# Nanobody design against an ArsR family transcriptional regulator

Target, an ArsR family transcriptional regulator from Sphingomonadales: MIPPLALPIVRRAILDLLEEIGGEHNHDTLTLQLRSLGHRVAARDVAEQLLWLGGAGLVHAEALGPYTVARVLADGRDVATGQLTVEGVSRHRTGD

Starting nanobody, numbered sequentially along the chain: EVQLVESGGGLVQAGGSLRLSCVASGITLRNNLLAWYRQPPGNERDWVATIQGSRTLYADSVKGRFTVSRDNAKNTLYLQMNSLEPEDTATYYCWDNYNRIWGQGTLVTVSS

Computed backbone of the complex, before any changes:
């Protein structure tokens, strides 16, 4: 389980990756990418955060078999690039 | 100064094979999470394959046909593509997740 204080940071990292890479991604590949960047996350936690981001209108997220998949939406890209601030997601750190 | 350079793309007939290379300079690839993506003409970039350590992952559309590998001595990431289909036509990019950099891309065109 991701500690509550770390949730906004993990959500930011997810949006940053989705914006930089583009396209649709599953939670398994995102988990590996997040871990390689130093985040301590389980795959089920990442799937859960993709659904949270979906509810916030920042990504389109859906369950496809054993996977949760997501694609960033326009608002999610705006949050990633620092053009929009959303409660529950850390602000854009560099350049802010 | 970090650079990724893809090569090995070209025109190939359906059913053919190609091996793509992604050579890193300015860094060593070591245990970095590395990935191949592709961008079909007029479309978004799609994930193809990921390698980290001994772990490999593949998109369903390429599973069984493509193999990702790494040669740390040559500082090179590879993608072996077999049984190519016209739908595999795209510009292929390598991605280093740690350094957050893309290569310039190499075009693969698969004709029927």
């Amino acid at each position: 389980m991701i500690p509550p204080l770390a949730l906004p940071i993990v959500r930011r990292a997810i949006l940053d990756l989705l914006e930089e890479i583009g396209g649709e991604h599953n939670h398994d590949t995102l988990t590996l990418q997040l871990r390689s960047l130093g985040h301590r996350v389980a795959a089920r936690d990442v799937a859960e955060q993709l659904l949270w981001l979906g509810g916030a209108g920042l990504v389109h997220a859906e369950a496809l078999g054993p996977y949760t998949v997501a694609r960033v939406l326009a608002d999610g890209r705006d949050v990633a690039t620092g053009q929009l601030t959303v409660e529950g997601v850390s602000r854009h750190r560099t350049g802010d | 100064e970090v650079q990724l350079v893809e090569s090995g793309g070209g025109l190939v007939q359906a059913g053919g094979s190609l091996r793509l290379s992604c050579v890193a300079s300015g860094i060593t690839l070591r245990n970095n999470l590395l990935a191949w993506y592709r961008q079909p003409p007029g479309n978004e970039r799609d994930w193809v394959a990921t390698i980290q350590g001994s772990r490999t992952l593949y998109a369903d559309s390429v599973k069984g046909r493509f193999t990702v590998s790494r040669d740390n001595a040559k500082n090179t990431l590879y993608l072996q593509m077999n049984s190519l289909e016209p739908e595999d036509t795209a510009t292929y990019y390598c991605w280093d997740n740690y350094n957050r950099i893309w290569g310039q891309g190499t075009l693969v065109t698969v004709s029927s």

All structures and binding effects described here were computed rather than measured.

## Trial 1: methionine in place of Trp95

With methionine in place of Trp95, the predicted change in binding was a large decrease. Trp95, in the binder's CDR3, had packed against the target's Ile21, and the mutant could not be placed reliably on the target. A thin, flexible methionine probably could not replace the broad ring covering that isoleucine. The starting design remained the parent sequence, the best so far and the basis for the next mutation.

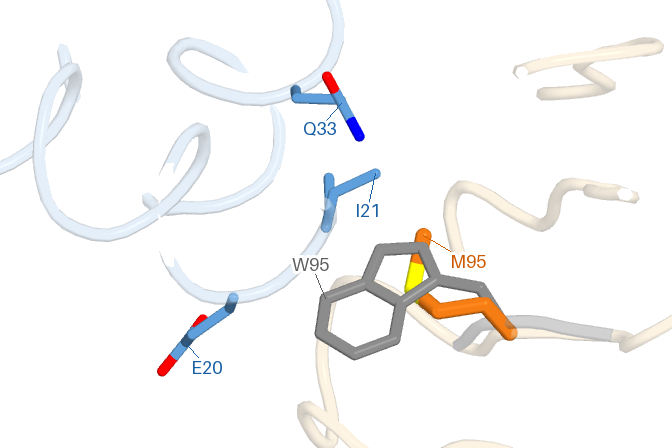
Methionine (orange) in place of Trp95 (gray), overlaid on the parent pose, with target Glu20, Ile21 and Gln33 (blue). In every panel, a dashed line is a polar contact in that particular model; the text goes by what most predictions agree on, which may be fewer bonds.

## Trial 2: arginine in place of Leu57

The mutant with arginine in place of Leu57 was expected to bind far less avidly than the parent sequence. This CDR2 leucine had rested on the target's Leu32, and no dependable pose emerged without it. A long, charged side chain was plausibly a poor partner for that hydrophobic spot, and Leu57 stayed.

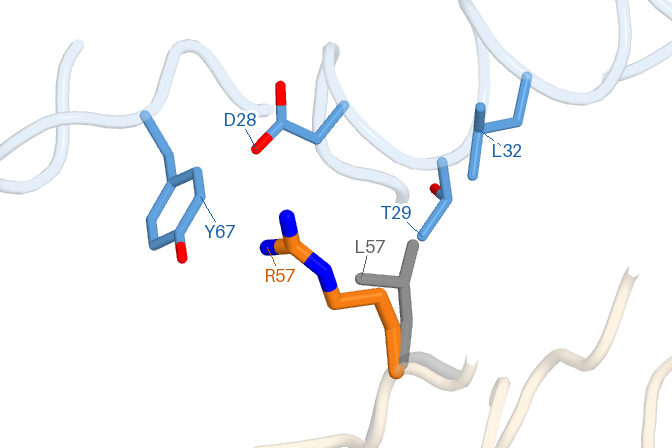
Arginine in place of Leu57, overlaid on the parent pose, with target Asp28, Thr29, Leu32 and Tyr67.

## Trial 3: valine in place of Arg100

Computationally, the binder carrying valine in place of Arg100 bound very unfavorably compared with the parent sequence. In CDR3, Arg100 had formed a salt bridge with the target's Glu20 and packed against its Leu37. Valine has neither the charge nor the reach, which may explain why the mutant's position was uncertain. The mutation was dropped.

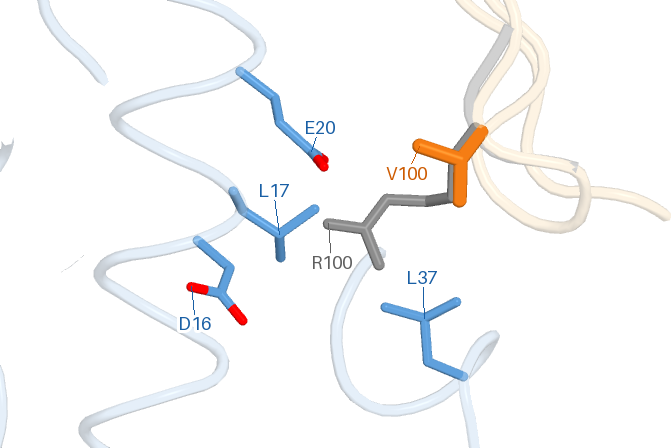
Valine in place of Arg100, overlaid on the parent pose, with target Asp16, Leu17, Glu20 and Leu37.

## Trial 4: threonine in place of Asn97

Threonine in place of Asn97 gave much weaker computed binding. The CDR3 asparagine had packed on the target's Gln33 and hydrogen-bonded to its side chain, its backbone and nearby Ser36. The mutant had no trustworthy pose, suggesting that the starting design depended on this polar network. Asn97 was retained.

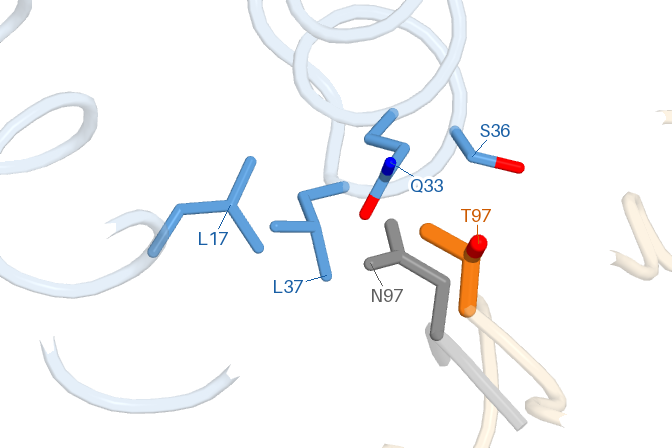
Threonine in place of Asn97, with target Leu17, Gln33, Ser36 and Leu37.

## Trial 5: serine in place of Leu33

Relative to the parent sequence, serine in place of Leu33 made the nanobody a far poorer predicted binder. From CDR1, Leu33 had lain across Leu32, Gln33 and Ser36 on a target helix. Small, polar serine probably left that surface uncovered, and no convincing complex was obtained. The mutation was discarded.

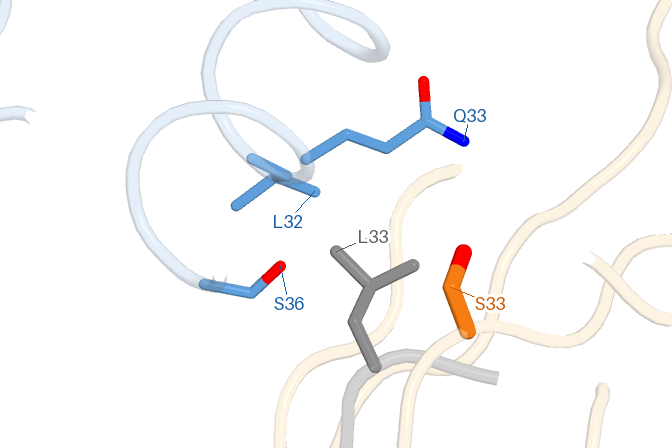
Serine in place of Leu33, with target Leu32, Gln33 and Ser36.

## Trial 6: lysine in place of Arg100

For lysine in place of Arg100, predicted binding fell steeply. Lysine preserved the positive charge that had paired with the target's Glu20, yet the mutant could not be positioned with confidence. Charge alone seemed insufficient: arginine reaches farther, and its flat guanidinium group can engage a carboxylate more extensively. Arg100 stayed.

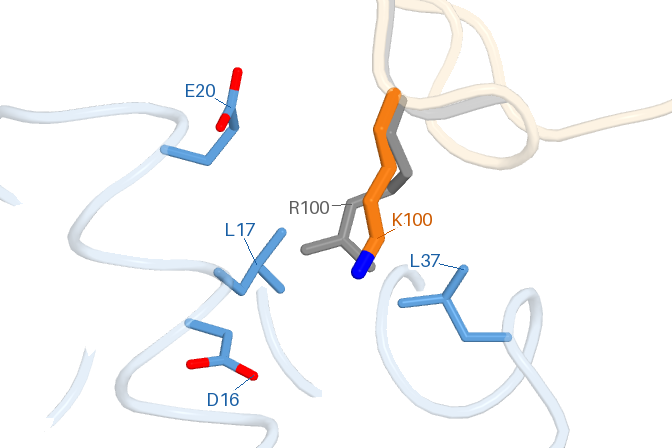
Lysine in place of Arg100, with target Asp16, Leu17, Glu20 and Leu37.

## Trial 7: asparagine in place of Tyr98

The mutant with asparagine in place of Tyr98 was expected to bind much more avidly than the parent sequence. The CDR3 tyrosine had only grazed the target's Ser36 and Leu37, whereas asparagine hydrogen-bonded to the backbone of Ser36. A compact amide with a definite partner apparently suited this site better than a large, underused ring. Asn98 entered the parent sequence.

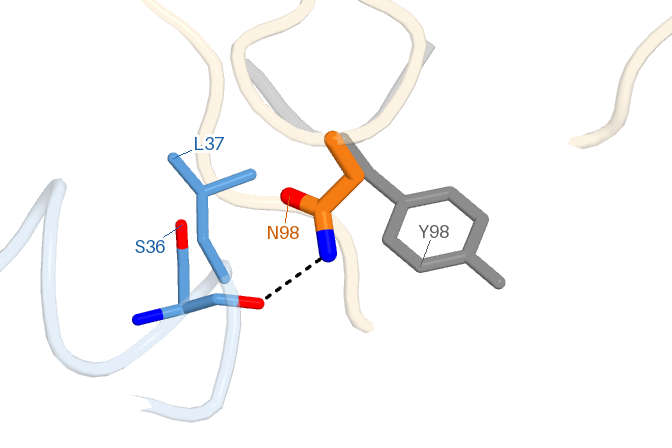
Asparagine in place of Tyr98, with target Ser36 and Leu37.

## Trial 8: leucine in place of Arg100

In the model, the binder carrying leucine in place of Arg100 compared very poorly with the parent sequence. Leucine might have suited the target's Leu37, but it could not replace the salt bridge to Glu20, and the pose was unresolved. Hydrophobic bulk appeared to be no substitute for arginine, which was kept.

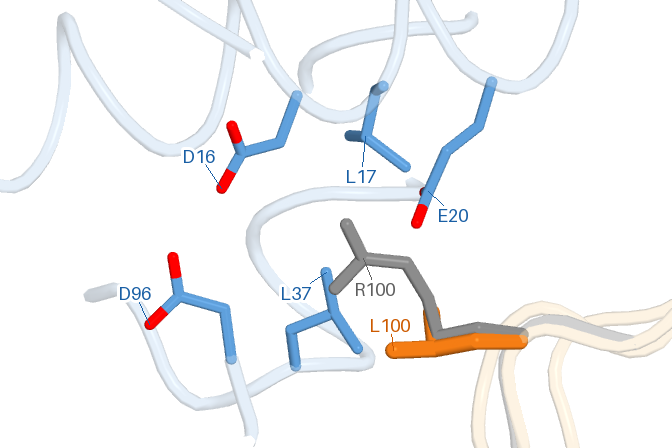
Leucine in place of Arg100, overlaid on the parent pose, with target residues including Asp16, Leu17, Glu20 and Leu37.

## Trial 9: valine in place of Asn97

Much weaker binding was computed for valine in place of Asn97. Valine packed against the target's Gln33 and Leu37 but could not make asparagine's hydrogen bonds to Gln33 and Ser36. Elsewhere, the binder's Asn98 gained a hydrogen bond to Ser36, while Arg100 lost its packing on Leu37. The new contacts probably did not compensate for leaving Gln33 without a polar partner at this position. The parent sequence was unchanged.

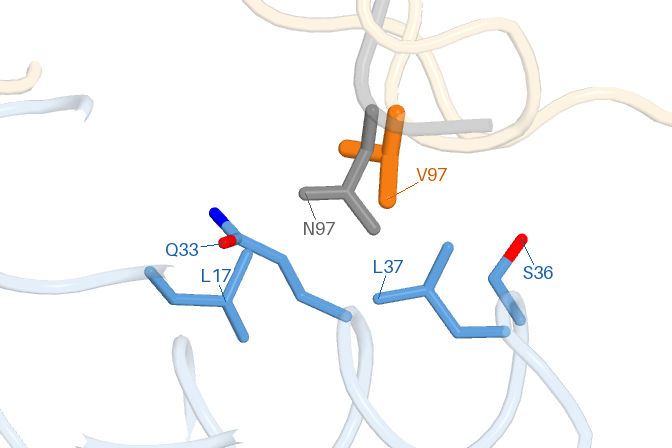
Valine in place of Asn97, with target Leu17, Gln33, Ser36 and Leu37.

## Trial 10: serine in place of Arg100

Serine in place of Arg100 made the nanobody a much poorer predicted binder than the parent sequence. Short and uncharged, serine could offer neither the salt bridge to the target's Glu20 nor comparable packing on Leu37, and no reliable pose was found. Together with the valine, lysine and leucine results, this pointed to a need for arginine's particular combination of length, charge and shape. Arg100 remained.

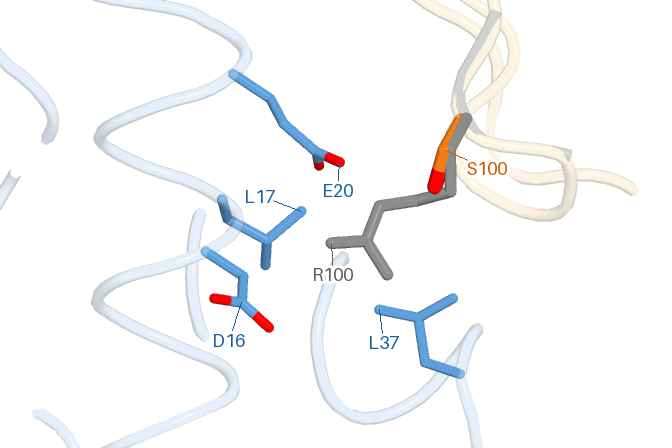
Serine in place of Arg100, with target Asp16, Leu17, Glu20 and Leu37.

## Trial 11: tyrosine in place of Leu33

With tyrosine in place of Leu33, predicted binding increased. Tyrosine kept the packing on the target's Leu32 and Gln33 but not on Ser36, and the binder's Asn98 lost its hydrogen bond to the Ser36 backbone. These losses did not explain the gain, although a broad aromatic face may have covered the helix more effectively. Tyr33 was carried forward.

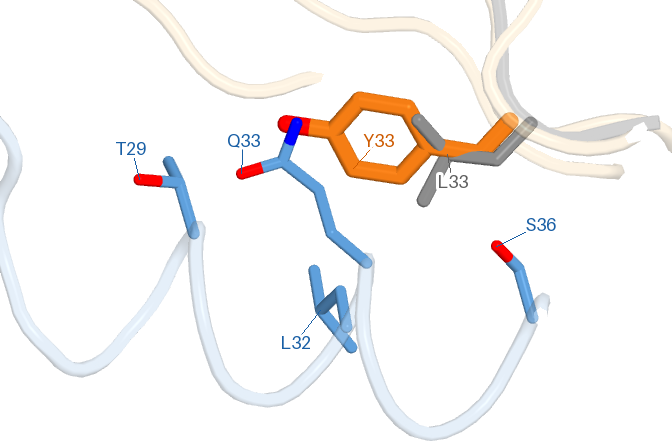
Tyrosine in place of Leu33, with target Thr29, Leu32, Gln33 and Ser36.

## Trial 12: threonine in place of Asn97

On the parent sequence containing Tyr33 and Asn98, the mutant with threonine in place of Asn97 was expected to bind about as well as its parent. Threonine kept packing on and hydrogen-bonding to the target's Gln33 and added packing on Leu37, but gave up the bonds to Ser36 and the Gln33 backbone.

Elsewhere, the binder's Gln52 gained a hydrogen bond to Ser36, Trp95 gained one to Gln33, and Tyr37 packed on His25. Gains and losses seemed to balance, unlike in the starting design. Asn97 was left in place.

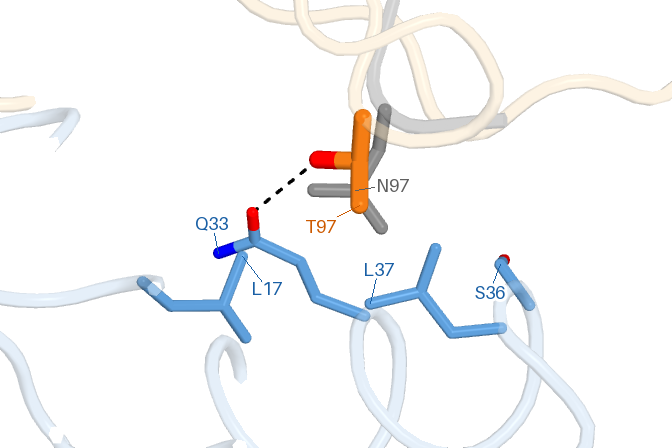
Threonine in place of Asn97, with target Leu17, Gln33, Ser36 and Leu37.

## Trial 13: histidine in place of Tyr33

Computationally, the binder carrying histidine in place of Tyr33 bound far less favorably than the parent sequence. Histidine still packed on the target's Leu32 and Gln33, but the nanobody shifted on the target. The contact partners alone did not account for the drop. As with serine, a smaller, more polar side chain may have supported the pose less well than tyrosine or leucine. Tyr33 was kept.

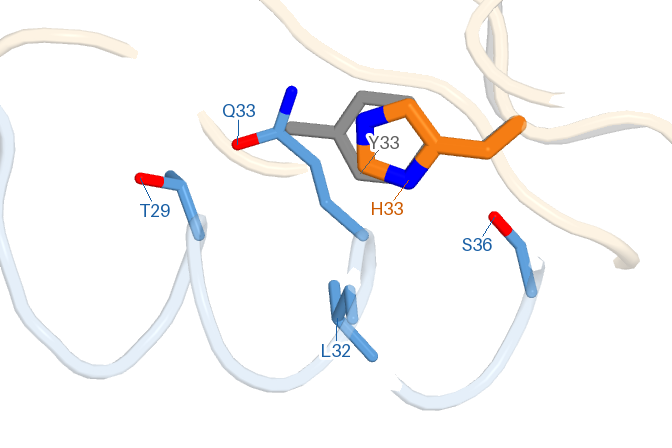
Histidine in place of Tyr33, with target Thr29, Leu32, Gln33 and Ser36.

## Trial 14: alanine in place of Arg55

Tighter binding was computed for alanine in place of Arg55. The CDR2 arginine had packed on the target's Leu32, whereas alanine made no consistent contact, and the binder's Asn98 regained its hydrogen bond to the Ser36 backbone. Removing bulk may have let the neighboring loops settle better. Relief of charge repulsion was also possible, since Arg55 had been close to the target's Arg35 in the starting design. Ala55 joined the parent sequence.

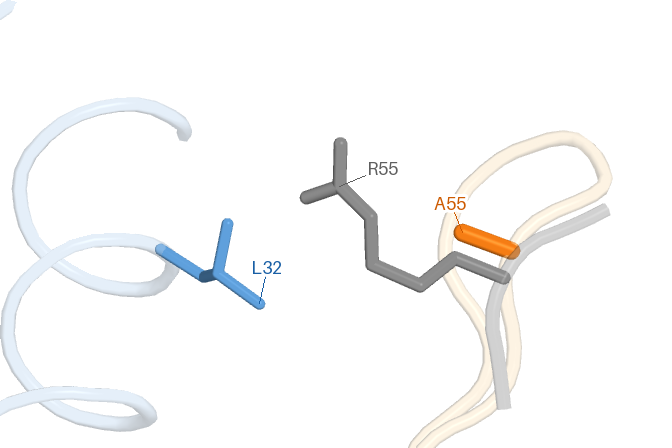
Alanine in place of Arg55, with target Leu32.

## Trial 15: threonine in place of Asn97

Relative to the parent sequence, now also containing Ala55, threonine in place of Asn97 made the nanobody a better predicted binder. Threonine again traded the hydrogen bonds to the target's Ser36 and Gln33 backbone for packing on Leu37, while still bonding to and packing on Gln33. Its hydroxyl, which valine lacks, probably allowed it to serve both polar and hydrophobic neighbors.

The binder's Leu57 gained packing on Asp28 and Thr29, while its framework Glu44 lost both packing and a backbone hydrogen bond with Gly23. Threonine's local contacts matched those of trial 12, so the different outcome likely reflected how the rest of the nanobody sat. Thr97 was adopted.

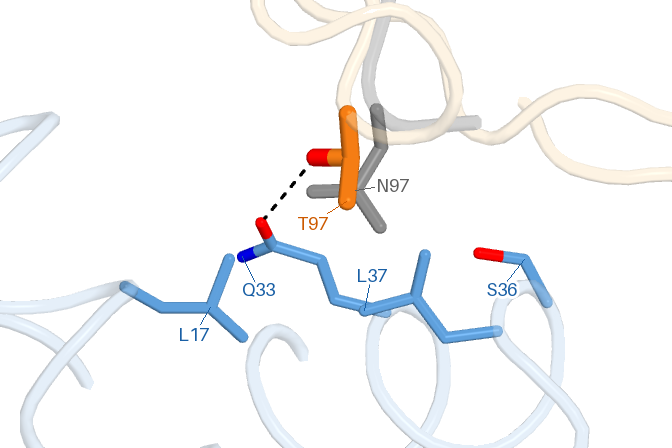
Threonine in place of Asn97, with target Leu17, Gln33, Ser36 and Leu37.

## Trial 16: tyrosine in place of Leu57

The predicted change in binding for tyrosine in place of Leu57 was a large decrease. Leucine had fitted against the target's Asp28, Thr29 and Leu32, but tyrosine retained only Leu32. The binder's Tyr37 gained packing on His25, and Trp102 gained a hydrogen bond to the Glu20 backbone, without offsetting the loss. Taken with the arginine result, this suggested a site suited to a medium-sized aliphatic residue. Leu57 stayed.

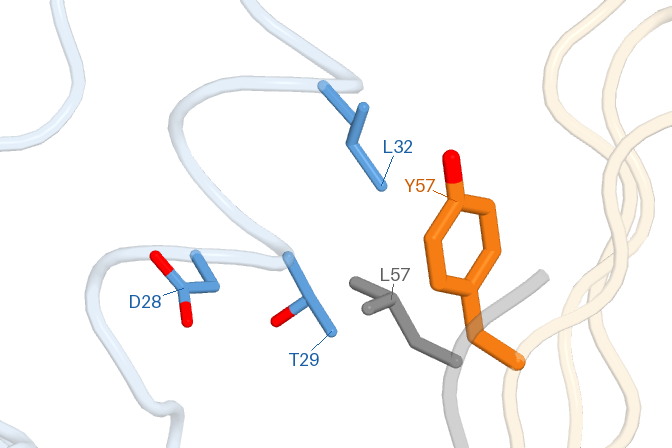
Tyrosine in place of Leu57, with target Asp28, Thr29 and Leu32.

## Trial 17: leucine in place of Ala55

The mutant with leucine in place of Ala55 was expected to bind less avidly than the parent sequence. Leucine packed on the target's Leu32, which alanine had hardly reached, but the binder's Leu57 lost its packing on Asp28, Thr29 and Leu32. Gains by the binder's Tyr37, Glu44 and Gln52, with His25, the Gly23 backbone and Ser36 respectively, did not compensate. Because leucine is uncharged, the result suggested that size itself mattered here, perhaps through competition with Leu57. Ala55 was retained.

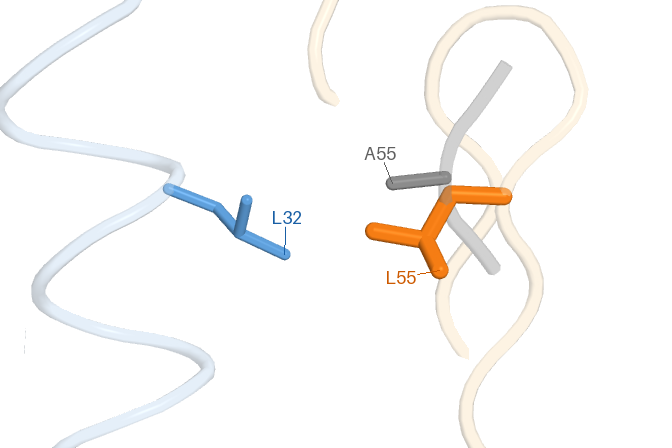
Leucine in place of Ala55, with target Leu32.

## Final design

The best design overall came from trial 15, with tyrosine in place of Leu33, alanine in place of Arg55, threonine in place of Asn97 and asparagine in place of Tyr98. It was predicted to bind far better than the starting nanobody, and its interface was modelled with confidence.

Final sequence: EVQLVESGGGLVQAGGSLRLSCVASGITLRNNYLAWYRQPPGNERDWVATIQGSATLYADSVKGRFTVSRDNAKNTLYLQMNSLEPEDTATYYCWDTNNRIWGQGTLVTVSS

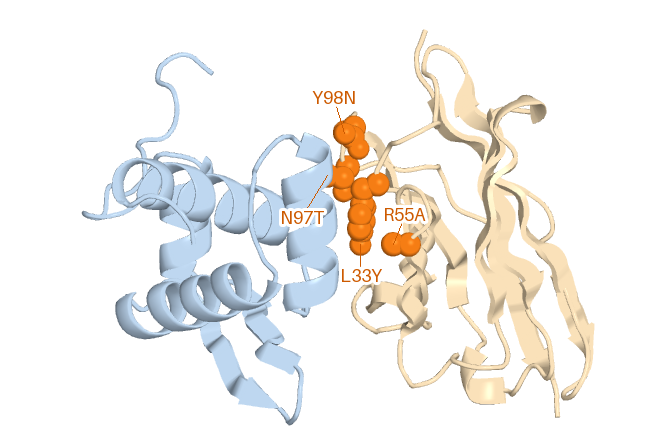
The final complex, with the target in pale blue, the binder in pale orange and side chains that differ from the start as orange spheres.

## What the predictions favor for this target

The predictions favored a binder that covered the target's helical surface around Ile21 and from Asp28 to Leu37. Binder position 33 called for a large, substantially hydrophobic side chain, best met by tyrosine over Thr29, Leu32 and Gln33. Position 57 favored leucine against Asp28, Thr29 and Leu32, with a small residue at 55 beside it. Trp95 supplied a broad ring against Ile21.

The polar contacts were selective. Position 100 favored arginine paired with the target's Glu20, and position 98 favored asparagine bonded to Ser36. Position 97 needed a hydrogen-bonding partner for Gln33, with threonine overtaking asparagine only once the other retained mutations were present.

The binder's Tyr37 and Trp102 also packed on the target's Ile21, Trp47 on Thr29 and Gln52 on Ser36, while Glu44 formed a salt bridge with Arg71. These positions were never varied, so their importance remained untested.

The predictions argued against serine or histidine at 33, bulk at 55, arginine or tyrosine at 57, methionine at 95, valine at 97, and replacing Arg100, even with lysine.